The target was a DinB family protein from a Saprospiraceae bacterium.

Target sequence: MNLPLEYFIARFEENFTVFKGIFNDLNPGLYNWKQSDDKWSLLEIICHLVDEEREDFRRRLQFVVNNEAGQPPGINPVQWVIERSYSTQDYESKIKEFINERQASLEFLETIDPATLDNFYEHPSLGKLNGHHFLNNWLAHDYLHIKQATRLKYDLLSARGGVGLAYAGTWK

Starting minibinder sequence: HRLSPKIRRELRQAFEYFRRRLQKIQRRFREIANSPKATEQDLDNAEDSLEELLWQMPHALFNILLQA

In silico complex, binder last:
Amino acid sequence: MNLPLEYFIARFEENFTVFKGIFNDLNPGLYNWKQSDDKWSLLEIICHLVDEEREDFRRRLQFVVNNEAGQPPGINPVQWVIERSYSTQDYESKIKEFINERQASLEFLETIDPATLDNFYEHPSLGKLNGHHFLNNWLAHDYLHIKQATRLKYDLLSARGGVGLAYAGTWK
Amino acid sequence: HRLSPKIRRELRQAFEYFRRRLQKIQRRFREIANSPKATEQDLDNAEDSLEELLWQMPHALFNILLQA
């Protein structure tokens, strides 16, 4: 039994507010901060969110719901980090892009006939990928990146706040 | 059925990217193990890096494979 489309729309609206709060204005230079060279900064995270929203989840759900012919367009999120120069993008511009992309996503979701969520694309390795697959994984993707970005802000506070945080607790 | 040369190249590049991230994470664990000044937060941060790699890697690989 699947969660209804209305459930996902409500969660994406909630998460939109959460992301806007997470990415709001920071002191100069903090949007490039990260814990270590193997992690992403807030700037890199929002660049990834914009590209995934536009070219992965919304596009792939649209492909399936509209029963489009052929193959969904390919994407390479690993290559985007370098190819699209995430670390040097303009932070304010990316916030505006994300806002526009999530608004477009919510408008699109409102147009979906729920019956079309059973439409599917047959993938050689992954099997049938229907609208429920893309909706559920899109929402999971939101939560994973909310966790990532929230953790980043906690770690920034720990690194720059000048006071130990054990009184409040530790991230574990 | 069979993967194109383009997709195979992209998979190899993605595997190399994640291998390099794993090596960086492994160095951090090694430094923590060898430092008397290492803290519980240092360990937690390294573990978080590993956790992030584990959920980011399948997503990237599946997206490359969706081109098949």

All structures, and all verdicts on whether an edit strengthened, weakened or preserved binding, were computed rather than measured.

## Mutant 1

D44N+L66I ranked level with the starting design, which remained the template for further edits. On binder helix 2, Asn44 traded a salt bridge with target Arg151 for hydrogen bonding, and binder Glu47 lost its bridge to target Lys172. Ile66 left target Leu126 but reached Tyr121, Leu129 and Phe134. Better packing may have offset poorer charge pairing.

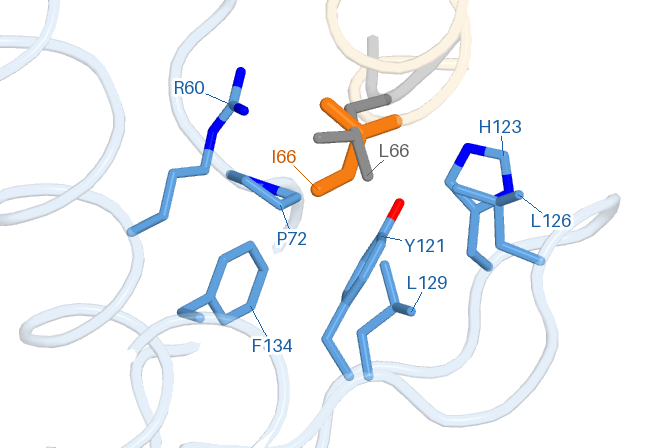
L66I, with the old side chain in gray, the new in orange, and target residues including Tyr121, Leu129 and Phe134 in blue. These views use one predicted model apiece and draw its polar contacts as dashes; a bond that most other predictions lack is treated as absent in the text.

## Mutant 2

K24M+N45D+N63A ranked higher and became the template. Asp45 turned a hydrogen bond with target Arg151 into a salt bridge, despite the like charge of target Asp155 nearby. Ala63 gave up a hydrogen bond to target Asp56 but still fitted against Ile75 and Pro77. On helix 1, Met24 kept the lysine's neighbors. No single edit could be credited.

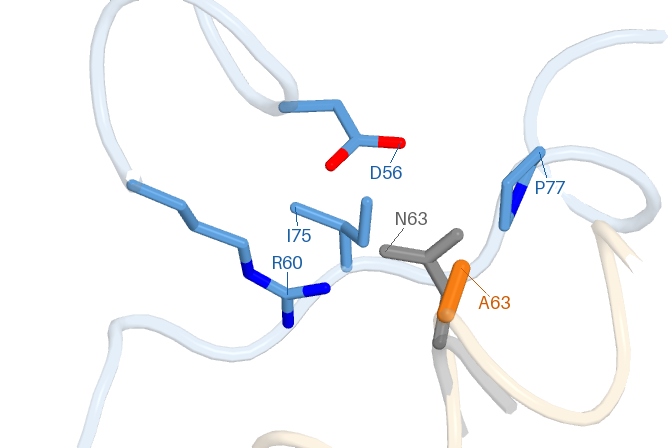
N63A beside target Asp56, Arg60, Ile75 and Pro77.

## Mutant 3

R21K+Q56F+Q67E scored far below the template. Lys21 kept the hydrogen bond to the backbone of target Asp38, and Phe56 settled against target Trp40, His48, Pro77 and Val78, whereas glutamine had made only glancing contact. Near the binder's C-terminus, Glu67 lost a hydrogen bond to the backbone of target Ile75, possibly because a carboxylate cannot donate one as an amide can.

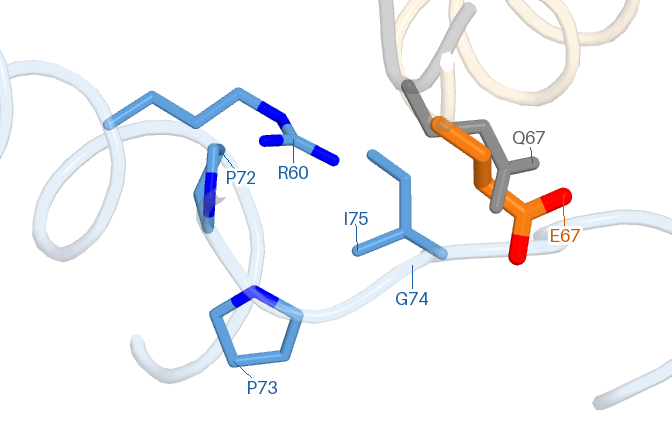
Q67E near target Pro72, Gly74 and Ile75.

## Mutant 4

E40V+D48P+S49P was strongly disfavored by the calculation, which found no reliable binding arrangement. Asp48 had paired with target Lys39 and Arg151, and Ser49 had hydrogen-bonded to target Asp38, while Glu40 had no lasting partner. Consecutive prolines removed those polar groups and probably distorted helix 2.

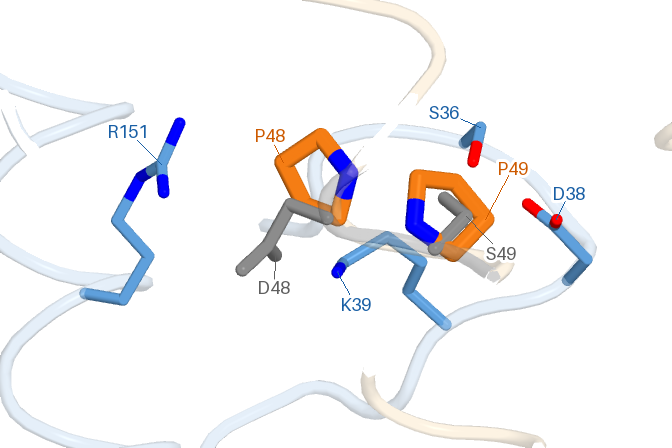
D48P+S49P with target Ser36, Asp38, Lys39 and Arg151.

## Mutant 5

A63Q+L66D+Q67N came out behind in the prediction. Gln63 gained a hydrogen bond to target Asp56, and Asn67 preserved glutamine's contacts. Asp66 formed a salt bridge with target Arg60 but abandoned Leu126, Leu129 and Phe134. The new polar contacts apparently did not repay the lost hydrophobic packing.

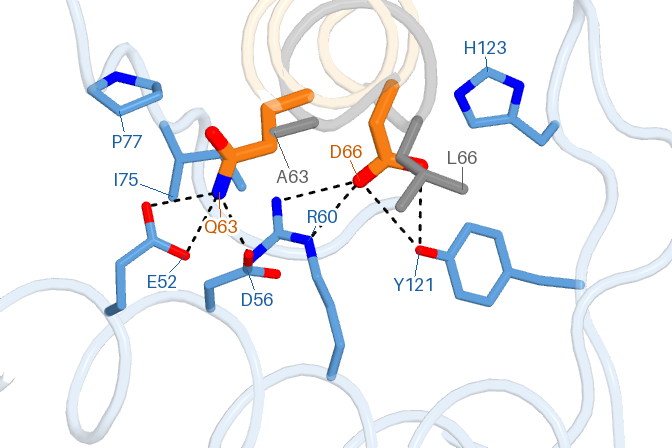
L66D+A63Q among target Asp56, Arg60, Tyr121 and His123.

## Mutant 6

Y17F+E40M+L66M ranked lower than the template. Lacking a hydroxyl, Phe17 on helix 1 lost the hydrogen bond to target Trp40, though it still touched Val78. Met66 shifted from target Leu126 toward Tyr121 and His123, and the backbone of binder Ala63 let go of target Arg60. Met40 made no stable contact. The cost could not be traced to one edit.

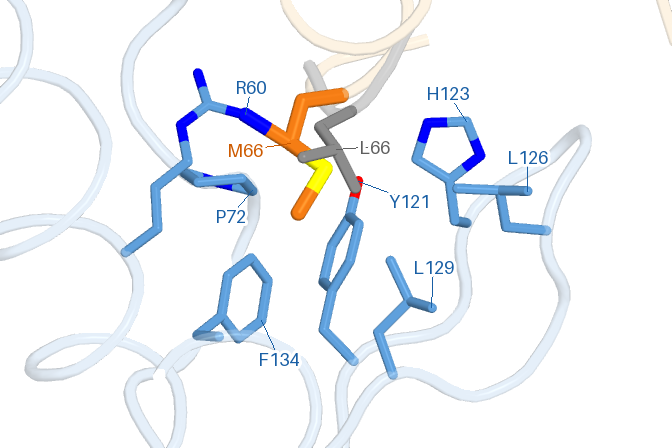
L66M amid target Arg60, Tyr121, His123 and Leu126.

## Mutant 7

R21K+N34K+Q56F+L66I was expected to help binding and became the template. Phe56 replaced a loosely engaged glutamine with a ring against target Trp40, His48 and Val78, a plausible match for that partly aromatic surface. Ile66 exchanged target Leu126 for Pro72 while keeping Arg60, Leu129 and Phe134. Lys21 added packing against target Asp38, and Lys34 stayed outside the interface. Since R21K and Q56F had also appeared in mutant 3, suspicion there fell on Q67E.

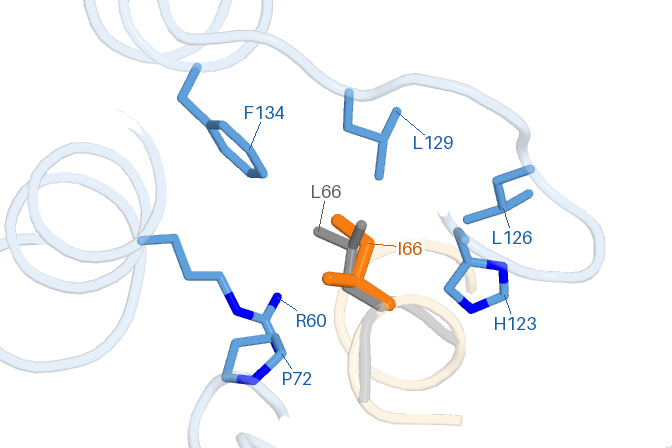
L66I with target Arg60, Pro72, Leu129 and Phe134.

## Mutant 8

K21R+Q41R+E47D+W55E ranked far lower, and the binder could not be placed with confidence. Trp55 had rested on target Leu144, His145 and Gln148, so exchanging its broad ring for a small charged group was a likely cause. Shortening Glu47, the partner of target Lys172, or either new arginine could have contributed.

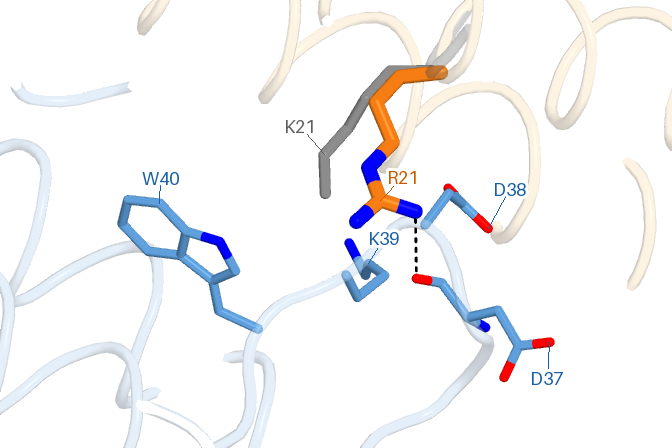
K21R beside target Asp37, Asp38, Lys39 and Trp40.

## Mutant 9

Y17F+D44E+F62Y+A68S scored below the template. Glu44 kept aspartate's charge but lost its salt bridges to target Arg151 and Lys172, and binder Glu47 also parted from that lysine, suggesting that side-chain length mattered. Phe17 and Tyr62 kept their predecessors' packing. Hydrogen bonds from the terminal Ser68 to target Gln71 and His123 did not rescue the mutant.

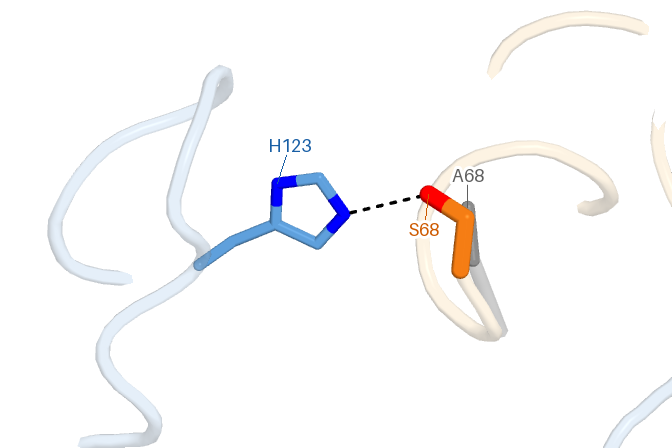
A68S next to target His123.

## Mutant 10

D45N+D48N+I66L was expected to hurt binding. The neutral amides kept some hydrogen bonding but gave up the salt bridges to target Lys39 and Arg151. Leu66 regained target Leu126 at the expense of Pro72, Leu129 and Phe134. Either the poorer match to the basic patch or the thinner packing could have been responsible.

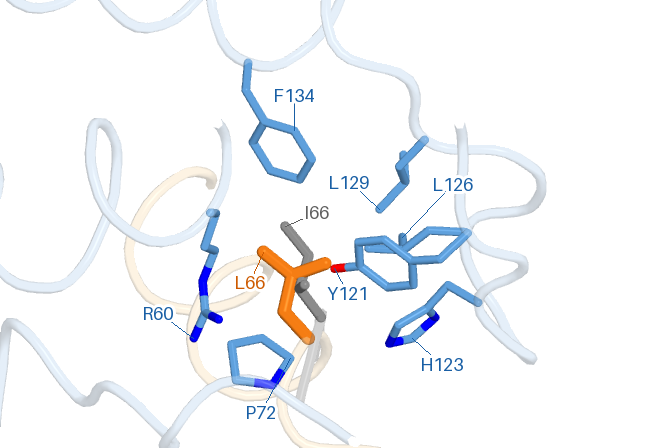
I66L among target Pro72, Leu126, Leu129 and Phe134.

## Mutant 11

M57L+Q67E came out far behind in the prediction. Neither side chain at binder position 57 held a lasting contact. Glu67 lost the packing against target Gly74 and the hydrogen bond to Ile75, and merely grazed Gln71. Together with mutant 3, this suggested that an acid suited this stretch of target backbone poorly, although Q67E was never tested alone.

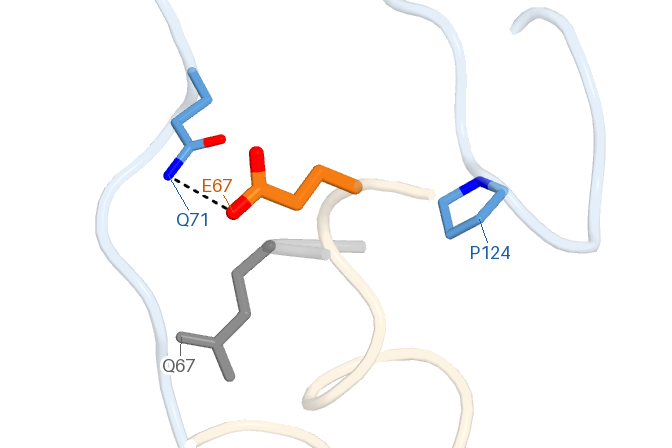
Q67E near target Gln71 and Pro124, with the old binder overlaid on the new pose.

## Mutant 12

F18M+K21R+D44E+L65S scored far below the template. Met18 lost the ring's contact with target Val78. Glu44 held target Arg151 but not Lys172, which again also separated from binder Glu47. Arg21 kept lysine's contacts, and Ser65 kept the backbone hydrogen bond to target His123. New contacts from binder Gln13 and Met57 evidently did not compensate.

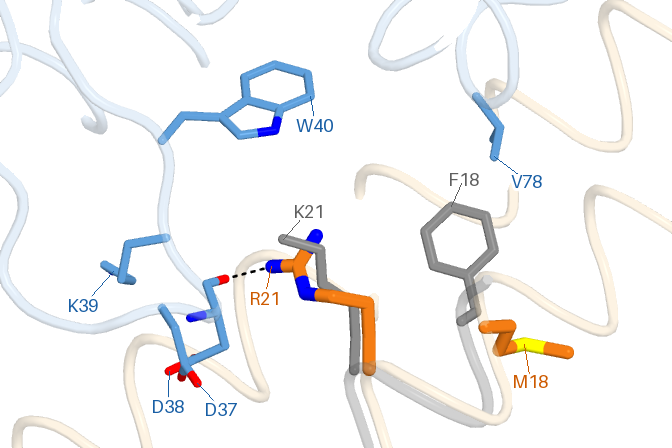
K21R+F18M with target Asp37, Asp38, Trp40 and Val78.

## Mutant 13

E10H+Y17N+E52T+W55Q was heavily disfavored by the calculation, and no dependable complex emerged. The edits removed the rings lying against target Val78 and Leu144, along with binder Glu52's salt bridge to target Lys39. Glu10 had been only peripheral. As in mutant 8, losing Trp55 accompanied the collapse, which implicated it without proving the case.

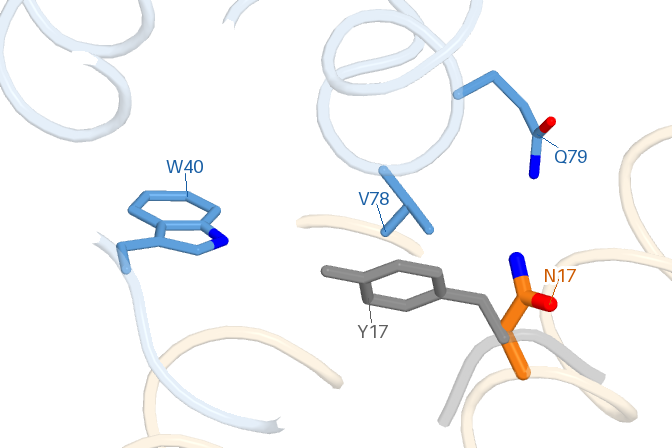
Y17N near target Trp40, Val78 and Gln79.

## Mutant 14

R28Y+E51Q ranked much lower. On helix 1, Tyr28 hydrogen-bonded to target Ser36 and Asp38 but could not reproduce arginine's salt bridge with the latter. On helix 2, Gln51 only brushed target Lys147, with which glutamate had paired. Neutral polar groups seemed a poor substitute for charge at one or both sites.

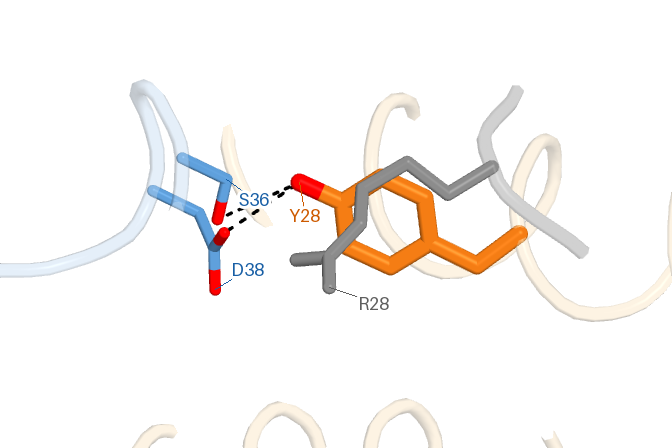
R28Y facing target Ser36 and Asp38.

## Mutant 15

L3F+M24K+D48N+A63N was expected to hurt binding severely. Lys24 scarcely reached target Asp37 and Asp38, where methionine had packed, despite its complementary charge. Asn48 again forfeited the salt bridges to target Lys39 and Arg151. Asn63 lost target Pro77, and Phe3 made no lasting contact. Several of these losses may have added up.

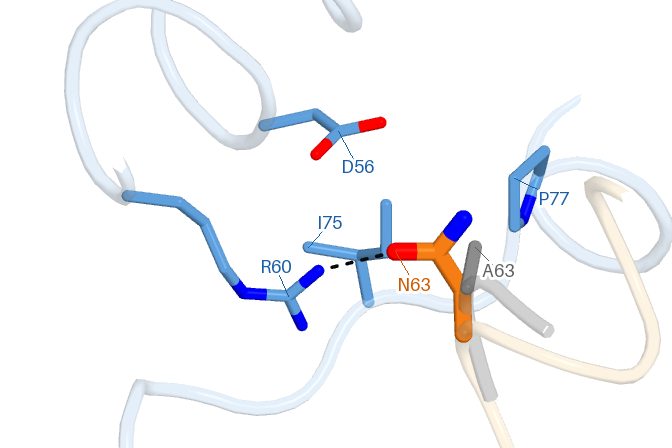
A63N beside target Asp56, Arg60, Ile75 and Pro77.

## Mutant 16

E10D+P58A came out ahead in the prediction and was kept. On helix 1, the shorter Asp10 packed against and hydrogen-bonded to target Asn76, which glutamate had only skimmed. Ala58 made no stable contact, but removing a proline may have regularized helix 2. Binder Ala14, Phe56 and His59 gained packing against target Val78, Pro77 and Glu52, respectively. The effects of the two edits were not separated.

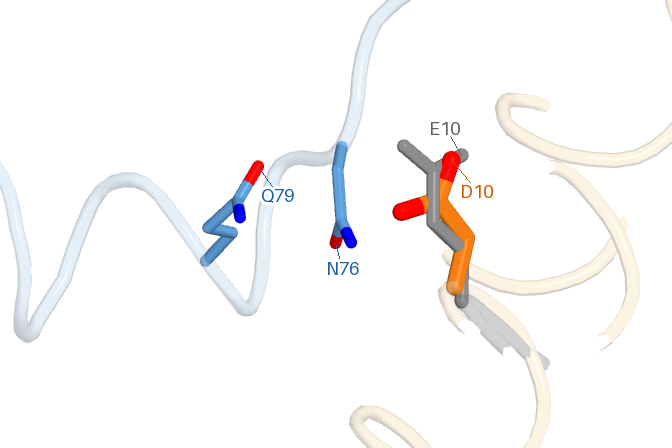
E10D near target Asn76 and Gln79.

## The resulting design

Mutant 16 was the best overall and ranked far above the start in the prediction, with a confidently modelled interface. It carried E10D+R21K+K24M+N34K+N45D+Q56F+P58A+N63A+L66I.

Final sequence: HRLSPKIRRDLRQAFEYFRRKLQMIQRRFREIAKSPKATEQDLDDAEDSLEELLWFMAHALFAILIQA

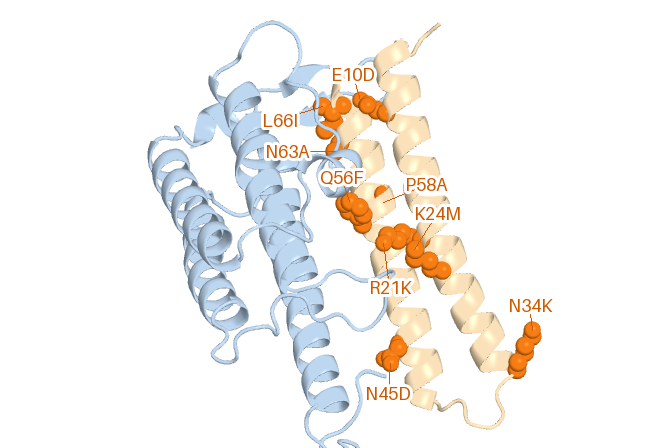
The whole final complex, with the target in pale blue, the binder in pale orange, and side chains that differ from the start as orange spheres.

## What the predictions favored

Because every mutant combined edits, these preferences were inferred. Along binder helix 2, the predictions favored acids facing the target's basic patch of Lys39, Lys147, Arg151 and Lys172: aspartate at 44, 45 and 48, and glutamate at 47, 51 and 52. On helix 1, they favored Arg28 pairing with target Asp38, with binder Lys21 and Met24 against the same acidic loop.

The favored packing came from binder aromatics: Trp55 against target Leu144 and His145, Phe56 against target Trp40 and His48, and Tyr17 and Phe18 against target Val78. The higher-ranked binders also had a small side chain at 63, a branched hydrophobic one at 66 reaching target Leu129 and Phe134, and neutral glutamine at 67. The best added a short acid at 10 and alanine at 58.

The predictions disfavored mutants that put prolines into helix 2, replaced Trp55, neutralized salt-bridging side chains, lengthened Asp44, or placed an acid at binder position 66 or 67.